# Nanobody variants against a VOC family protein

The target is a VOC family protein from Sphingomonadaceae.

Target sequence: MADDASPSLVARLSHVNLAIRDEQASRYFYVGLLGLEEVWRMPQPQPGLWLRIGTKQIHLLRPVDDAELPPQRILDRTPMAPHLAFSVDSVKQVAARLEAAGVPVVFSEFMEGQAFFTDPSGNILEIIEDGDSAED

Starting nanobody, numbered sequentially along the chain: QVQLVESGGGLVQPGGSLRLSCAASGSIFLIGLMGWYRQAPGEQRESVASMHIFGTIKYADSVKGRFTISRDNAKNTVALQMNSLKPEDTAVYYCHAVEIGPRSIDDYWGQGTQVTVSS

Co-folded model of the target and the binder:
């Protein structure tokens, strides 16, 4: 008997791309504060950096057109706009490190172990204690 | 180790302008904060201006509107444009940088450059 599920034409998430304003500020944030690994980036004329987390990559790129940059914003509530989420062991520990570096953190109105902030370019990020590391 | 080298100090008349520059060199990881302190004879060292790698700028009230800090993150350089200088701005100006490490936050200081505002 055949399985009801159709085969997916898409195998797996490869990477996400985020527009950034400043390469070194982004390196300080993602590598310095969050501890992501910087990986080799093929030569390109636009400033950028490539990061790895688990088996996936985040590609950061300074766009040619400033209209592609996210708005600069200060979060004051749980955001509903598009964002990336990172699994962490301790939201409180990561938030404390971010706040000590001058990055405001908004804790979720809906659940414990969830918080939101922006990177230096205005991209919205989430950290969540979801116990998901074993499933990668 | 990080080494900070200042330049641009000197003697100037009241109302004049000077531009200080500071470059970080050596074994640099990630510098978050760069800025300027000053110390007049017999006084404590005080913050003048600072700029975080994320773009946040702070000025001492006494220099607001007259001094402008700028930073080149790729080159790890910071500059201080000082306009409308007054005799009370006379001091040794020190470059300051704060480097984030895996387990520590380390401060670095330049050797200082003299700014003298006098007729």

All structures and binding effects described here are computed predictions, not measurements.

## Mutant 1

Predicted binding under a change of I to V at position 100 is severely impaired relative to the template, the best design so far and initially the starting nanobody. Binder I100, in CDR3, rests against target Y28, whereas the valine mutant has no reliable placement on the target. Valine is only one carbon smaller, which suggests that the reach of this side chain matters.

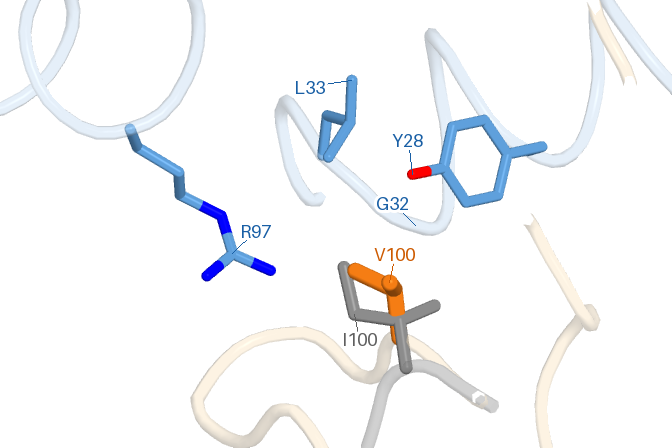
I to V at position 100, with the old side chain gray, the new one orange, and target Y28, G32, L33 and R97 blue. In every panel, a dashed line is a polar contact in that particular model; the text counts only contacts that most of the models share.

## Mutant 2

With G to P at position 32, the modelled binder appears to bind much less tightly. The CDR1 glycine only grazes target Y28, yet with proline no dependable complex emerges. Proline restricts the backbone and removes its amide hydrogen, so it may distort the loop.

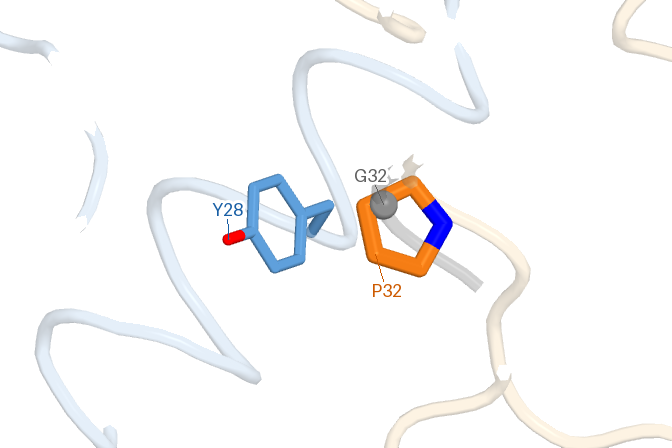
G to P at position 32, shown with target Y28.

## Mutant 3

When F to L at position 54 is combined with I to W at position 100, the predicted interaction suffers greatly. In the template, F54 of CDR2 sits among target A25, Y28, F29, L33, V103 and P120, and binder I100 meets target Y28. The mutant's placement is uncertain. Leucine may underfill this hydrophobic patch, or tryptophan may crowd its edge.

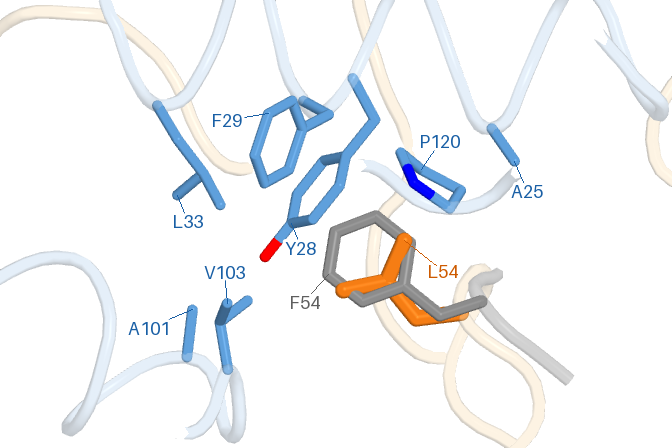
F to L at position 54, shown with target A25, Y28, F29, L33, V103 and P120.

## Mutant 4

According to the structural model, L to I at position 30 with G to L at position 32 sharply decreases binding. In the template's CDR1, L30 lies against target R27 and Y28, while G32 brushes that tyrosine. The mutant yields no trustworthy arrangement, so contacts cannot distinguish the effect of altered branching from that of added bulk.

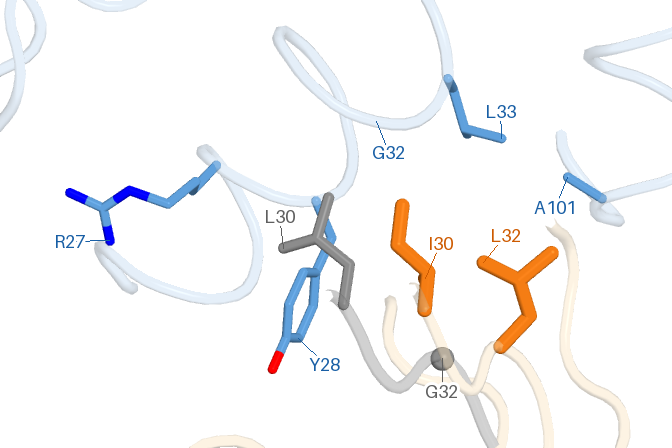
L to I at position 30 and G to L at position 32, shown with target R27, Y28, G32, L33 and A101.

## Mutant 5

Under I to F at position 31 and G to D at position 32, interaction with the target is expected to be strongly disfavoured. Both original CDR1 residues lightly touch target Y28, and the mutant cannot be placed with confidence. A larger ring, a charge near a nonpolar surface, or both could be responsible.

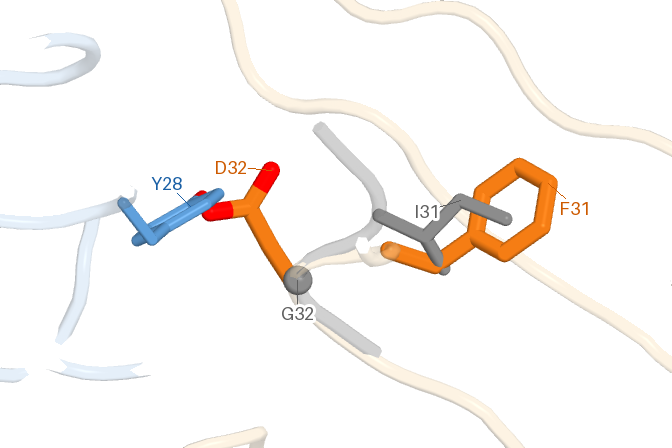
I to F at position 31 and G to D at position 32, overlaid on the template's pose with target Y28.

## Mutant 6

If H to N at position 52 is tested, it is predicted to come out ahead of the template. The CDR2 histidine makes only marginal contact with target Y28 and A101. Asparagine hydrogen-bonds to the backbone of target A101 and G102, and its compact amide probably suits this junction of helix and loop.

The binder also shifts. Its V98 gains contact with target A100, and its I105 with target R97 and A100. Binder I53 leaves target Q24 and A25, and framework N73 loses its hydrogen bond to target D22. This mutant becomes the template.

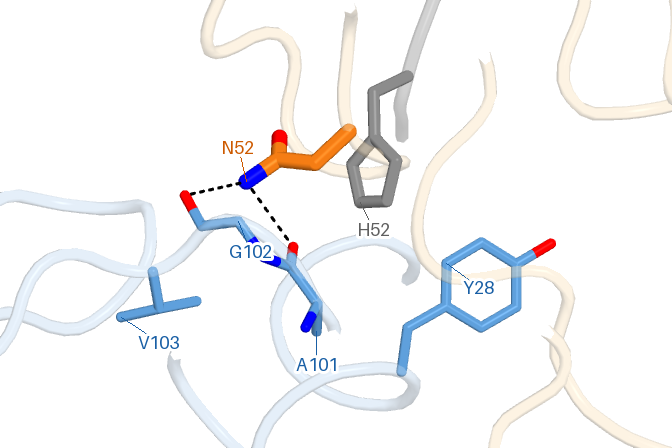
H to N at position 52, shown with target Y28, A101, G102 and V103.

## Mutant 7

Computed binding under P to M at position 102 is essentially preserved. Either CDR3 residue only skims target R97, consistent with a peripheral position. Binder N73 gains contact with target Y28, while binder I105 loses contact with target R97. The change is not carried forward.

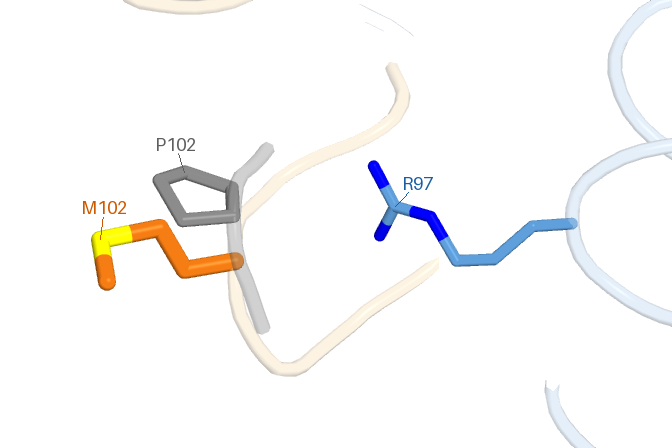
P to M at position 102, shown with target R97.

## Mutant 8

With G to D at position 101, the modelled binder appears to bind about as tightly. Both residues make a backbone hydrogen bond from CDR3 to target R97. The added carboxylate seems to offer no net benefit despite the arginine's positive charge, and the template keeps glycine.

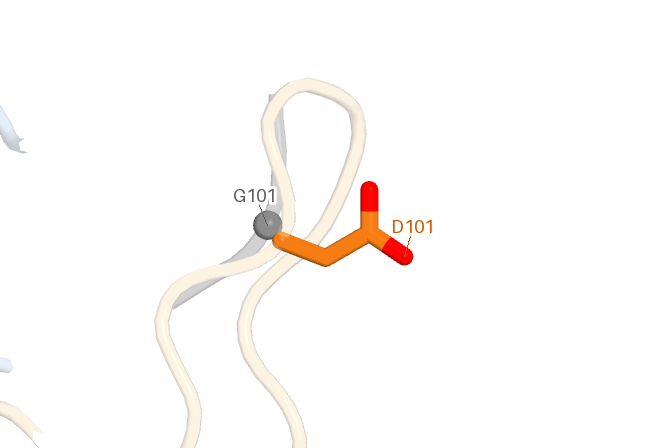
G to D at position 101, with no target residue near enough to be drawn.

## Mutant 9

With G to N at position 32 and I to Q at position 53, the predicted interaction suffers heavily. Binder G32 grazes target A101 in the template, and binder I53 leans on target Y28. No reliable complex is obtained for the mutant. Both changes put polar amides beside largely nonpolar groups, a plausible cost that cannot be assigned to either alone.

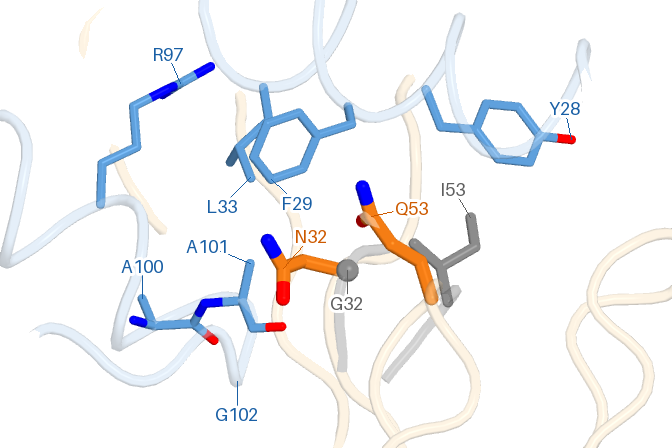
G to N at position 32 and I to Q at position 53, overlaid on the template's pose with target residues including Y28, F29, A100 and A101.

## Mutant 10

According to the structural model, F to M at position 54 with G to L at position 101 greatly decreases binding. Methionine retains target F29, V103 and P120 but loses target Y28 and L33. Leucine keeps the backbone hydrogen bond to target R97, while binder V98 parts from target A100. A flexible chain may cover the patch less well than a ring, although the leucine could also contribute.

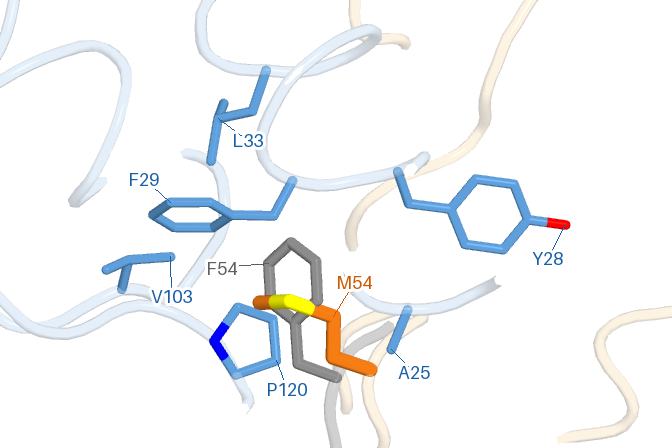
F to M at position 54, shown with target A25, Y28, F29, L33, V103 and P120.

## Mutant 11

Under L to P at position 33 and I to R at position 53, interaction is predicted to be strongly disfavoured. In the template, L33 of CDR1 contacts target A101 and I53 of CDR2 contacts target Y28. The mutant has no well-defined binding mode. Proline may disturb the backbone, and arginine brings charge to a hydrophobic contact, but their effects are not separated.

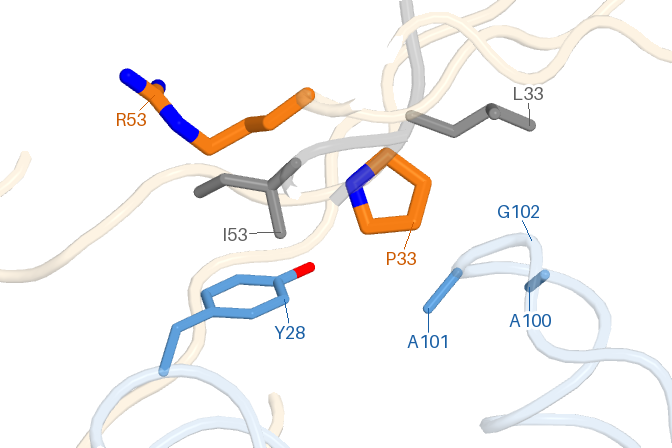
L to P at position 33 and I to R at position 53, shown with target Y28, A100, A101 and G102.

## Mutant 12

If I to Y at position 100 is tested, it is expected to fall far behind the template. Binder I100 now rests on target A101, whereas tyrosine leaves the binder's placement unresolved. Together with the valine result, this suggests a need for isoleucine's particular size and shape.

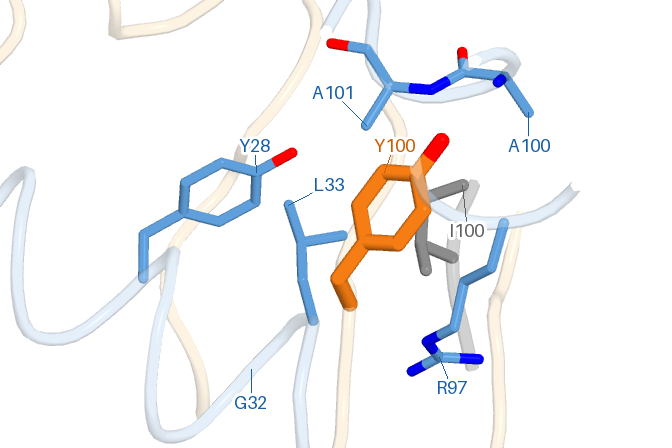
I to Y at position 100, shown with target Y28, G32, L33, R97, A100 and A101.

## Mutant 13

Predicted binding under L to H at position 30 is roughly preserved. Both CDR1 side chains lie against target Y28, so the small, polar ring apparently substitutes for leucine at this contact. The template retains leucine.

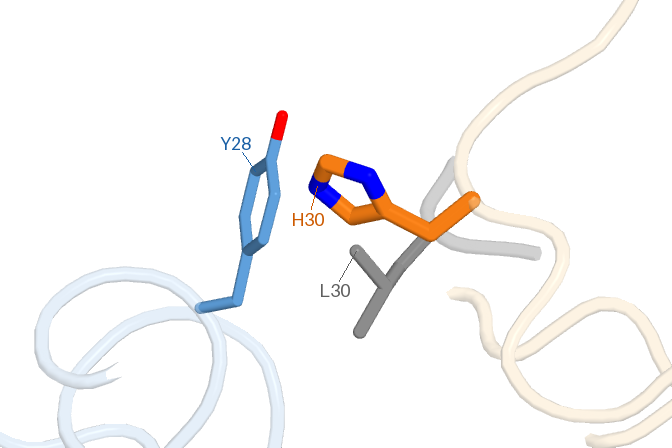
L to H at position 30, shown with target Y28.

## Mutant 14

With G to V at position 32, the modelled binder appears to bind more tightly. Valine packs against target A101, which glycine scarcely reaches. Binder L30, N73 and I105 gain contacts with target G32, Y28 and A96, respectively, although binder N52 loses its hydrogen bond to target G102.

A small hydrophobic side chain probably fills spare room without proline's backbone constraint. The earlier leucine, aspartate and asparagine are larger or more polar, though each came with a second change. This mutant becomes the template.

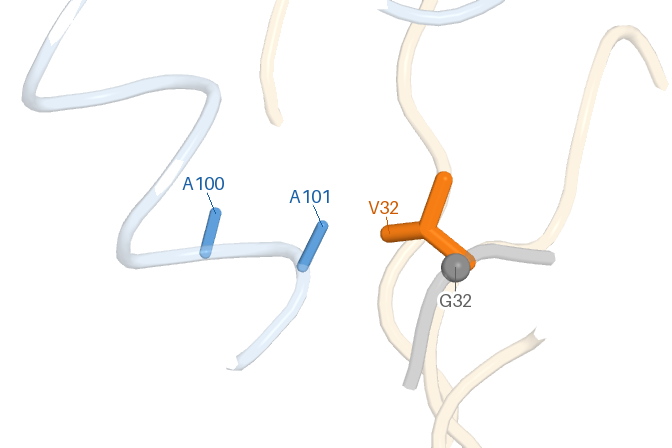
G to V at position 32, shown with target A100 and A101.

## Mutant 15

For I to L at position 53, the computed interaction with the target suffers. Leucine still meets target Y28, but binder L30 no longer does. Since the two isomers differ only in branching, shape at this CDR2 position may influence how other binder residues fit around the tyrosine.

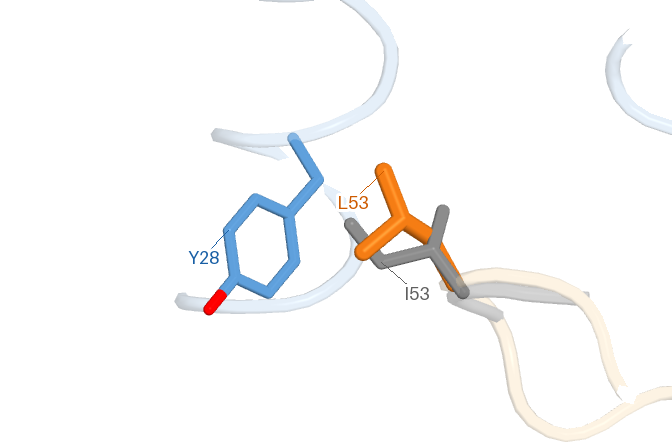
I to L at position 53, shown with target Y28.

## Mutant 16

According to the structural model, E to D at position 99 with G to P at position 101 increases binding. Neither acidic residue makes a lasting target contact, and proline keeps the backbone hydrogen bond to target R97. Binder I100 adds another backbone hydrogen bond to that arginine, while binder V98 loses contact with target A100. Proline may hold CDR3 in a suitable shape, but neither change is tested alone. Both enter the template.

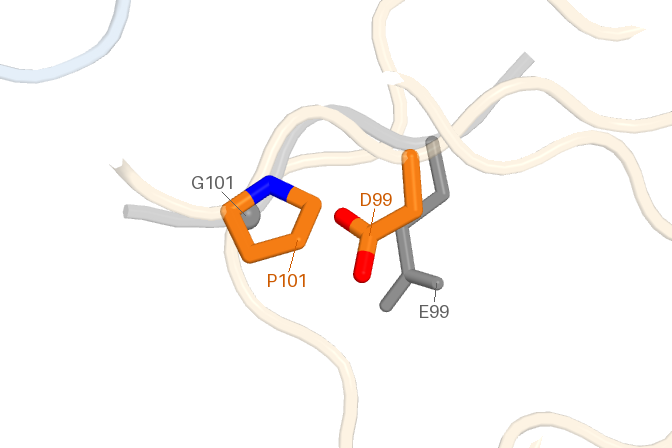
E to D at position 99 and G to P at position 101, with no target residue near enough to be drawn.

## Mutant 17

Under L to F at position 30 and L to K at position 33, interaction is expected to be disfavoured. Phenylalanine keeps leucine's contacts with target Y28 and G32, and binder position 33 only brushes target A100 before and after. Elsewhere, binder F54 loses target A25 and binder N73 loses target Y28, suggesting a poorer fit beyond CDR1.

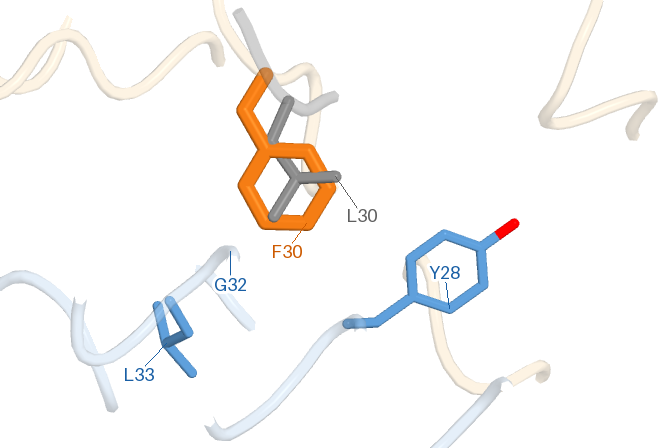
L to F at position 30, shown with target Y28, G32 and L33.

## Mutant 18

If L to F at position 30 is tested alone, it is predicted to finish far behind the template. The ring keeps target Y28 and G32 and also reaches target L33, but binder F54 again loses target A25. The extra bulk may unsettle the packing of F54. The loss is milder with lysine at binder position 33, for reasons the contacts leave unclear.

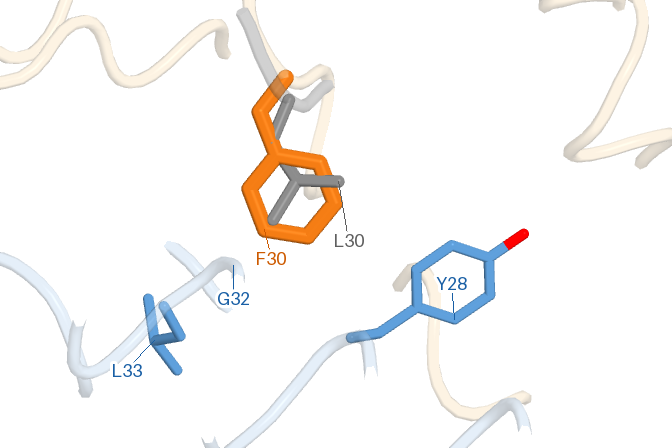
L to F at position 30 as a single change, shown with target Y28, G32 and L33.

## Final design and target preferences

The best design is mutant 16, whose predicted binding is far better than the starting nanobody's and whose interface is modelled with confidence. It carries G to V at position 32, H to N at position 52, E to D at position 99 and G to P at position 101.

Final sequence: QVQLVESGGGLVQPGGSLRLSCAASGSIFLIVLMGWYRQAPGEQRESVASMNIFGTIKYADSVKGRFTISRDNAKNTVALQMNSLKPEDTAVYYCHAVDIPPRSIDDYWGQGTQVTVSS

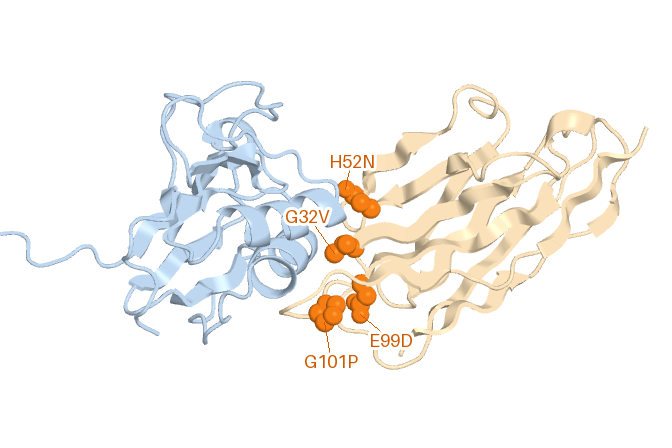
The final complex, with the target pale blue, the binder pale orange and side chains that differ from the start as orange spheres.

The predictions favour closely fitted hydrophobic packing around target Y28. Aromatic binder F54 covers target A25, Y28, F29, L33, V103 and P120, while binder L30, I53 and N73 also contact the tyrosine. Isoleucine is preferred to leucine at position 53, and position 30 accepts histidine in the template where it is tried.

At target A101, the predictions favour a small hydrophobic valine at binder position 32 and an asparagine at position 52 that hydrogen-bonds to the target backbone. In CDR3, I100 lies against target L33 and R97, and I105 against target A96, R97 and A100. Binder I100 and P101 both make backbone hydrogen bonds to target R97, an arrangement that appears when D99 and P101 are introduced together.

The predictions argue against phenylalanine at binder position 30, proline at 32, and valine or tyrosine at 100. On the less direct evidence of paired changes, they also discourage replacing the ring at 54 or placing polar or charged side chains at 32 and 53.